Side-chain changes in a minibinder designed against a Faecousia Spo0A-domain protein

The target is a sporulation initiation factor Spo0A C-terminal domain-containing protein from Faecousia, possibly a single domain of it: MITAESLFFAILGTTRAEITPSVLATEITAELLFDENLGFDDFRITKDVYPTVAKLLRRSSDSVSRSVERMTARLWRCGSPEQLRKITGQERLLPRPARETILYLAYYLRAERPISALRYGTDVPPNRDQRVMIASRSAPTET

The starting design is a 71-residue helical minibinder: MSKEELDRRFEEFVDRFEAMRDDREGRRLAIRLAILYLRIKAGYPEADYEEFEKVMEEILEEYRKALEASQ

A model of the two together, with the target as the first chain:
Amino acid sequence: MITAESLFFAILGTTRAEITPSVLATEITAELLFDENLGFDDFRITKDVYPTVAKLLRRSSDSVSRSVERMTARLWRCGSPEQLRKITGQERLLPRPARETILYLAYYLRAERPISALRYGTDVPPNRDQRVMIASRSAPTET
Amino acid sequence: MSKEELDRRFEEFVDRFEAMRDDREGRRLAIRLAILYLRIKAGYPEADYEEFEKVMEEILEEYRKALEASQ
Repeated sequence: MITAESLFFAILGTTRAEITPSVLATEITAELLFDENLGFDDFRITKDVYPTVAKLLRRSSDSVSRSVERMTARLWRCGSPEQLRKITGQERLLPRPARETILYLAYYLRAERPISALRYGTDVPPNRDQRVMIASRSAPTET
Repeated sequence: MSKEELDRRFEEFVDRFEAMRDDREGRRLAIRLAILYLRIKAGYPEADYEEFEKVMEEILEEYRKALEASQ
């Protein structure tokens, strides 16, 4: 299994920047999507993720939010285009906000494939929740 | 368990989190515990003190294993 750290290092290479809040945010998001059955459209990073990171690191949610926003912006500005295409499934890279960037990373962390087709409820979404797929499919999303 | 006891137990766990954060299974369990903690504090009706206890027991076992490996 790949690690969240390895995704950040694959995109940025060696970095001295603080990645821990973003690593935890990615791991928490993956847990919510795959083990807690949270749907993509129901995901709210400010309510579902940042408070959890904040508790684990004994920091404020605002401090965590700023760190994650800075790191995700750095991924788009400075990161390997090849790795960003691989992880996001975007052929033409378009920088995304922290929420969407963390969703890309979290989905790739667990599925080892990009979620790009599912993020907007477009033509042929795969199952947004791996657990739902194992137990039973819920109502289909937009086709 | 009272809310005061829940808070005390969770804070005790966070004191140990630094020692476990490099252990992948320990970190995954820590994340689950923190999610459960916040749901219970928010009053989610499906939040389960039993699941919190179960995850806490698993964390303590991982902590014991890490301690034994360092000796």

The site is mostly helical. On the target, Leu24, Ile28, Leu32 and Leu56 offer nonpolar surface, with acidic Glu27, Glu31 and Glu36 on one side and basic Lys55 and Arg58 on the other. The binder meets it with its first two helices. All structures and binding effects described here are computed, not measured. Each mutant is built from and compared with the incumbent, the best design so far, which stays in place unless a replacement is stated.

Y37K/Y44L is predicted to be severely damaging. Binder Tyr37 rests against target Lys55, while Tyr44, in a loop, has no stable contact. A lysine at 37 could repel Lys55, but the mutant cannot be docked reliably, so its contacts offer no test of this.

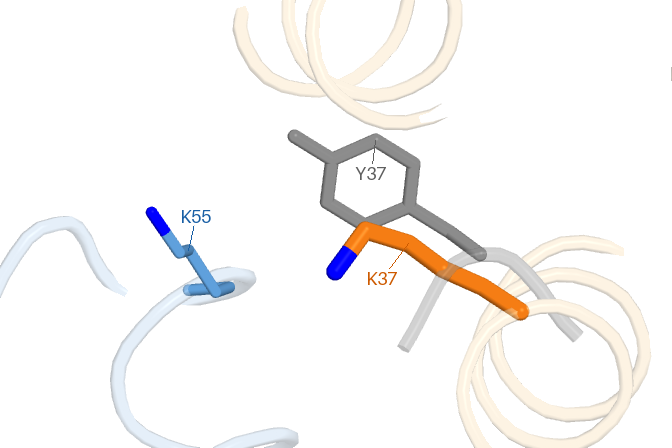
Y37K beside target Lys55, with the old side chain in gray, the new one in orange and target residues in blue. In every panel, a dashed line is a polar contact in that particular model; a bond that most other predictions lack is treated as absent in the text.

F10L is predicted to be damaging. In the first helix, Leu10 touches target Lys55 as Phe10 does, and binder Phe17 gains contact with target Leu24. The contacts do not explain the loss, though a flat ring may cover the lysine's hydrocarbon stem better.

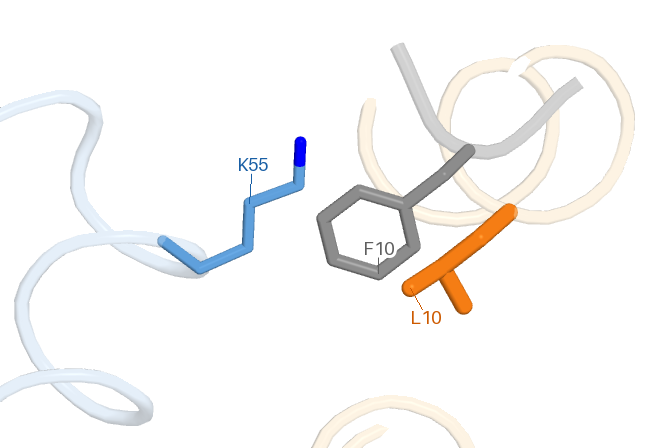
F10L with target Lys55.

L38W is likewise predicted to be damaging. Leu38, in the second helix, fits against target Pro51, Thr52 and Lys55, whereas tryptophan loses Thr52. The rigid indole is probably too large to settle as closely.

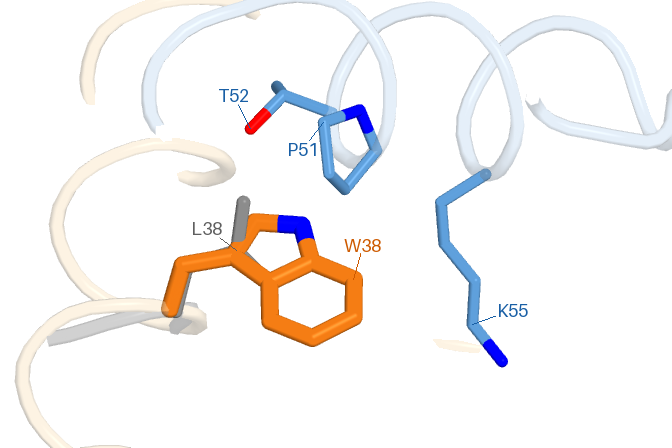
L38W with target Pro51, Thr52 and Lys55, the old binder overlaid on the new pose.

R21K/Y49H is predicted to be tolerated, with no clear gain or loss. Binder Arg21 only grazes target Thr20 and Leu57, and lysine makes no lasting contact. Position 49, in the third helix, engages the target with neither side chain, so little appears to be at stake.

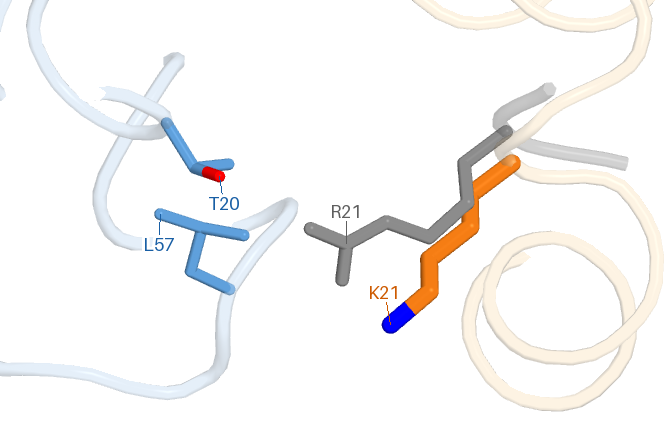
R21K with target Thr20 and Leu57.

For V14Y/I35F, the predicted effect is damaging. Tyr14 keeps the valine's contact with target Arg58 and hydrogen-bonds to the backbone of target Lys55, whose residue also gains a hydrogen bond with binder Tyr37. Phe35 retains target Leu32 but trades Glu31 for Thr52. Meanwhile, Arg58 loses its backbone hydrogen bond with binder Glu11 and its salt bridge with binder Asp15. The added bulk may disturb these polar links, though neither change can be blamed alone.

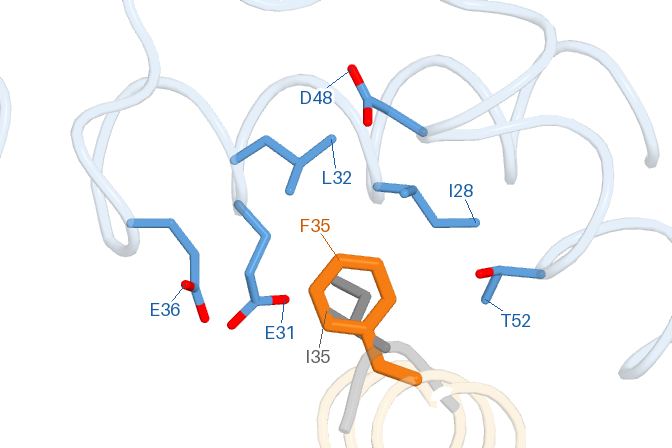
I35F with target Ile28, Glu31, Leu32, Glu36, Asp48 and Thr52.

V14R/R39L is predicted to be strongly damaging. Arg14 contacts target Leu56 and hydrogen-bonds to its backbone, but brings a positive charge close to target Arg58. Leu39 touches target Ile134 and gives up the arginine's salt bridge to Glu36. Binder Glu11 also loses its hydrogen bond, and binder Arg27 leaves target Leu24. Poorer charge matching at both changed positions is a plausible cause.

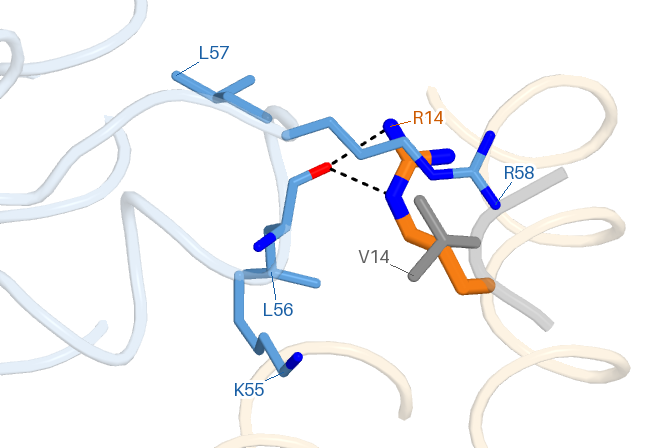
V14R with target Lys55, Leu56, Leu57 and Arg58.

R21N/I31W is predicted to be damaging. Asn21 loses the arginine's marginal contacts. Trp31, in the second helix, meets target Glu27, Ile28 and Glu31 just as isoleucine does, but nearby binder Ile35 parts from target Leu32. This suggests crowding by the indole, although the changes are not tested separately.

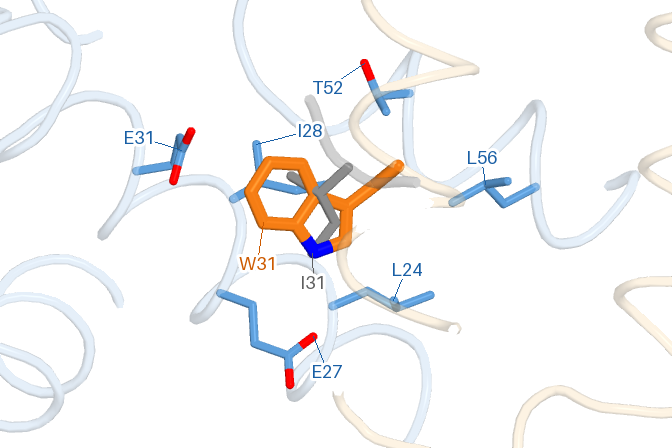
I31W with target Leu24, Glu27, Ile28, Glu31, Thr52 and Leu56.

D15E/I31F is predicted to be highly damaging. The longer Glu15 preserves the salt bridge to target Arg58, and Phe31 extends the isoleucine's contacts to target Leu24 and Leu56. However, binder Arg27 loses Leu24, and binder Glu11 loses its hydrogen bond to Arg58. Either larger side chain may gain reach at its neighbors' expense.

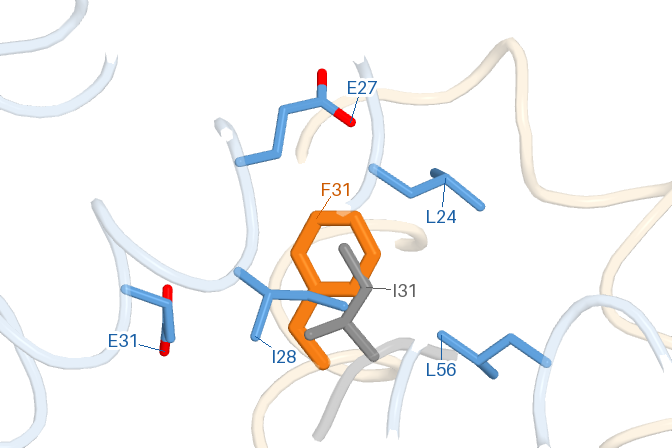
I31F with target Leu24, Glu27, Ile28, Glu31 and Leu56.

F13M is predicted to be advantageous. Phe13, in the first helix, only brushes target Leu56, whereas methionine lies against it, and binder Phe17 now also reaches target Leu24. A flexible nonpolar chain probably adapts to the leucine better than a rigid ring. This mutant becomes the incumbent.

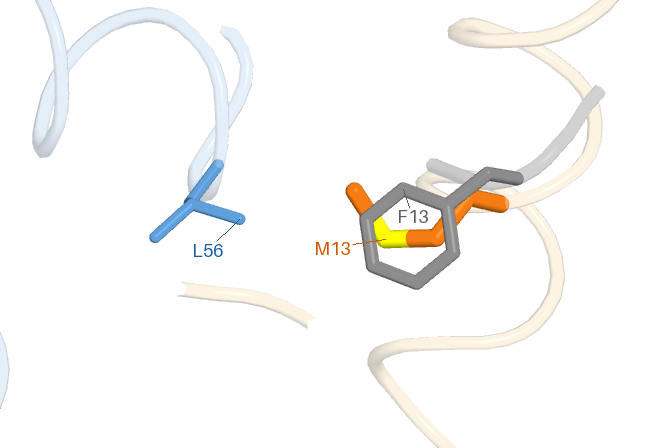
F13M with target Leu56.

I31R/Y44E is predicted to be tolerated, about level with the incumbent. Arg31 keeps target Glu27 and Ile28, adds Leu24 and Glu31, and forms salt bridges with both glutamates. Glu44 drops the tyrosine's faint contact with target Arg44. Elsewhere, binder Met13 loses Leu56, Phe17 loses Leu24, and Arg27 no longer lies against Glu27. Favorable charge pairing and lost packing may roughly cancel.

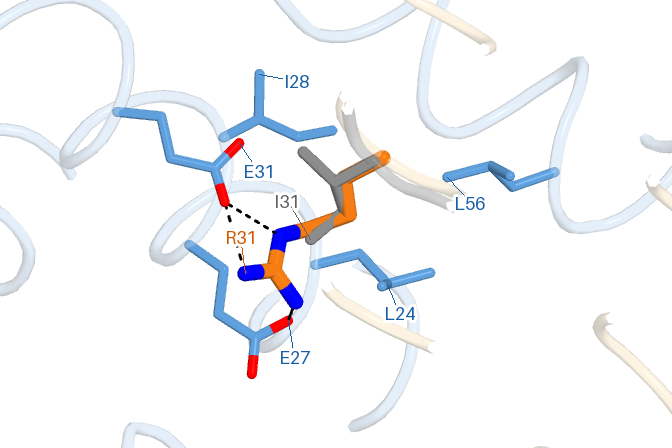
I31R with target Leu24, Glu27, Ile28, Glu31 and Leu56.

E11Q is predicted to be damaging. Glu11, in the first helix, holds target Arg58 through a salt bridge and a backbone hydrogen bond, while glutamine scarcely reaches it. Since the side chains are similar in size, this single change points to the importance of the negative charge.

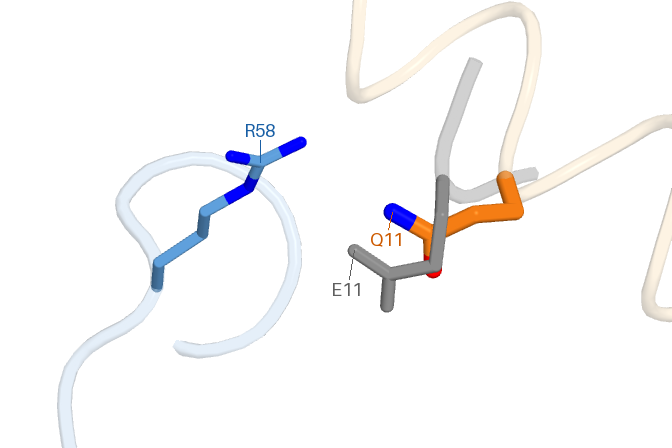
E11Q with target Arg58.

With F10N/E11D, the prediction is severely damaging. Asn10 still touches target Lys55, but without an aromatic face. The shorter Asp11 retains the backbone hydrogen bond to target Arg58, yet its salt bridge moves to Lys55. Binder Met13 loses target Leu56, and binder Leu38 loses Lys55. Charge alone seems insufficient to preserve this region when both side chains shrink.

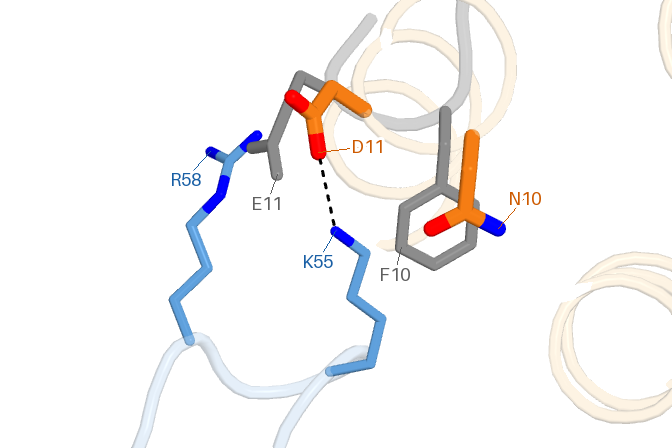
F10N and E11D with target Lys55 and Arg58.

D22K/R27M is predicted to be advantageous. Binder position 22 has no persistent target contact before or after. Met27, in the second helix, gives up the arginine's salt bridges to target Glu5 and Glu27, keeps its packing against Glu27 and adds Leu24. Nonpolar contact may be worth more here than ion pairs that compete with water, but the charge reversal at 22 could also contribute. Both changes join F13M in the new incumbent.

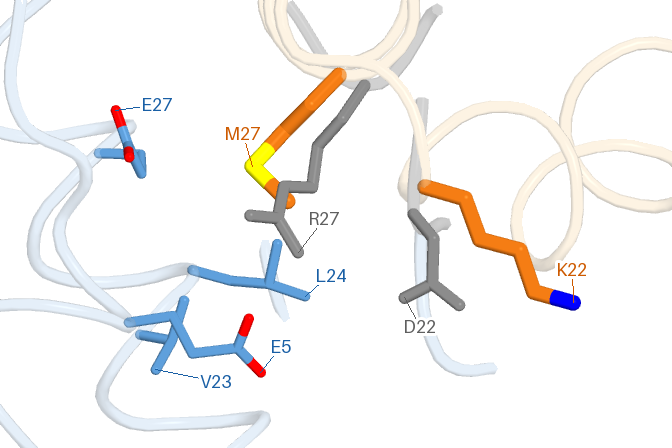
D22K and R27M with target Glu5, Val23, Leu24 and Glu27.

A42E is predicted to be tolerated, leaving the design essentially unchanged. Neither residue at this second-helix position engages the target, so the added charge probably faces solvent.

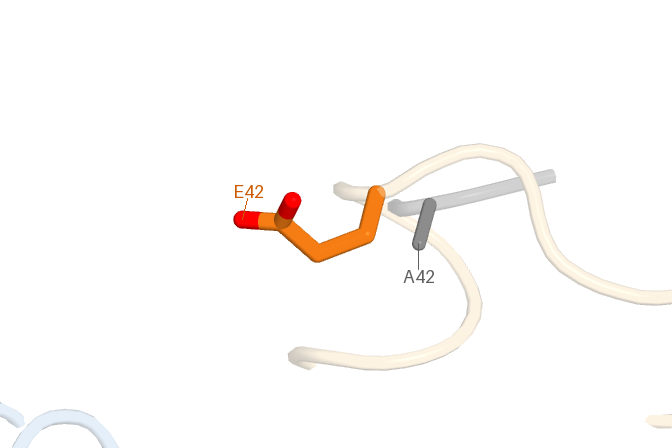
A42E, with no target residue near enough to draw.

F17Y/A34G is predicted to be strongly damaging. Binder Phe17 sits against target Leu24 and Leu56, and binder Ala34 against Leu56. Tyr17 only skims these leucines and Leu57, while Gly34 merely grazes target Thr52. Binder Arg24 also loses its hydrogen bond to the backbone of target Ile2, and Met27 loses target Glu27. A hydroxyl may be unwelcome among leucines, and glycine removes a methyl group and tends to weaken helices, so either could loosen the fit.

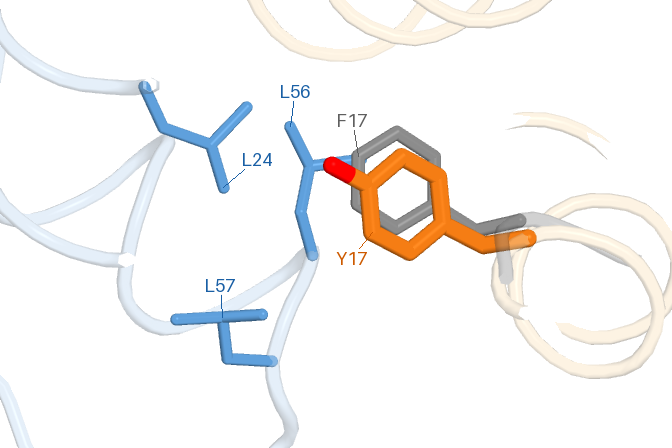
F17Y with target Leu24, Leu56 and Leu57.

L67K is predicted to be tolerated, with no appreciable effect. This third-helix position has no stable target contact with either side chain, consistent with a minor role in binding.

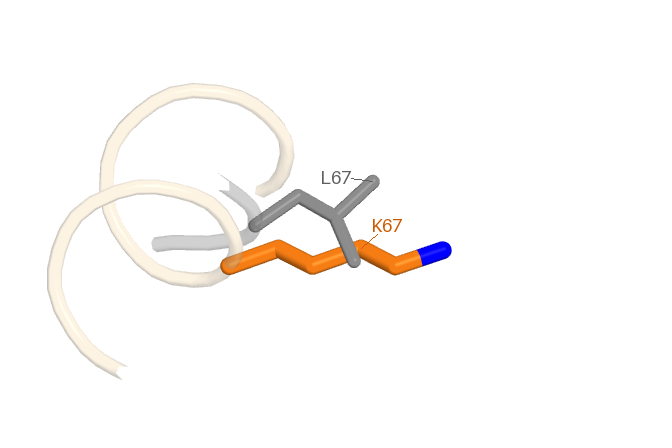
L67K, with no target residue within drawing range.

E11Y/R21H is predicted to be damaging. Tyr11 hydrogen-bonds to target Lys55 in place of the glutamate's links to Arg58. His21 loses a slight contact with target Thr20, and binder Arg24 loses its hydrogen bond to target Ile2. The result agrees with the cost of removing the charge in E11Q, although His21 may contribute.

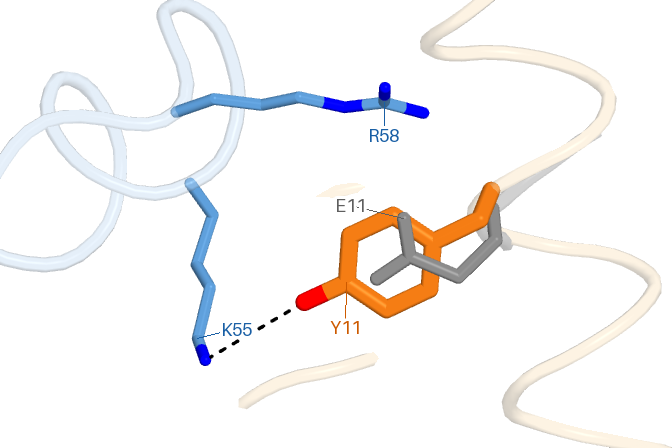
E11Y with target Lys55 and Arg58.

V14Q/A34Y is predicted to be severely damaging. The incumbent places compact Val14 against target Arg58 and Ala34 against target Leu56. The mutant has no trustworthy bound arrangement, so new contacts cannot be assigned. Tyrosine may simply not fit where a methyl group does, but the glutamine's role is unresolved.

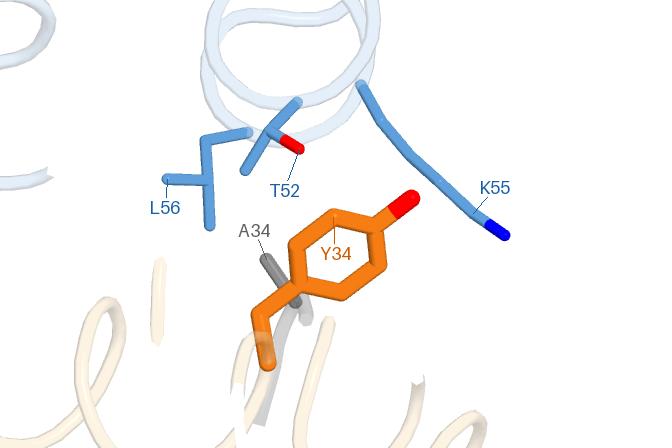
A34Y with target Thr52, Lys55 and Leu56.

The best design overall carries F13M/D22K/R27M. It has a confidently modelled interface and is predicted to be far better than the starting design: MSKEELDRRFEEMVDRFEAMRKDREGMRLAIRLAILYLRIKAGYPEADYEEFEKVMEEILEEYRKALEASQ

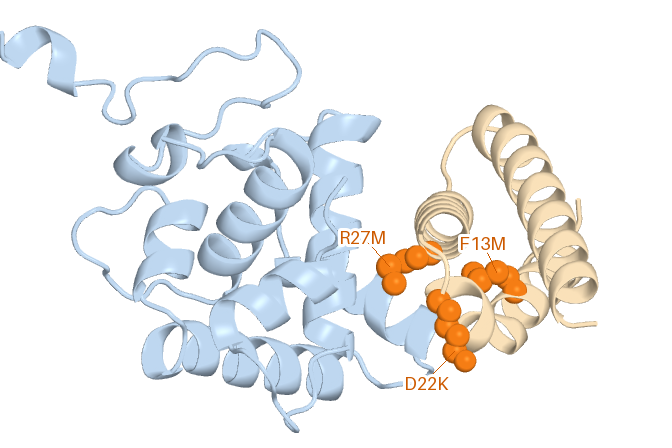
The final complex, with the target in pale blue, the binder in pale orange and side chains that differ from the start as orange spheres.

Against this target, the predictions favor closely fitting nonpolar side chains over Leu24 and Leu56, supplied by binder Met13, Phe17, Met27 and Ala34. Binder Ile31 and Ile35 extend this packing across target Ile28, Glu31 and Leu32, and arginine appears acceptable at 31. Around target Lys55, phenylalanine is preferred to leucine at binder position 10, and leucine to tryptophan at 38.

Complementary charges flank this surface. Target Arg58 is best served by glutamate at binder position 11, with Val14 and Asp15 alongside. In the final model, binder Arg32 and Arg39 pair with target Glu31 and Glu36, and binder Arg24 hydrogen-bonds to the backbone of target Ile2, despite lying near the like-charged Arg110. Binder positions 42, 49 and 67 appear permissive.

The predictions argue against removing the charge at binder position 11. More tentatively, because the evidence comes from paired changes, they disfavor large rings at 14, 31, 34 and 35, tyrosine at 17, glycine at 34, and new positive charges beside target Lys55 or Arg58. Added contacts seem of little value when they displace existing ones.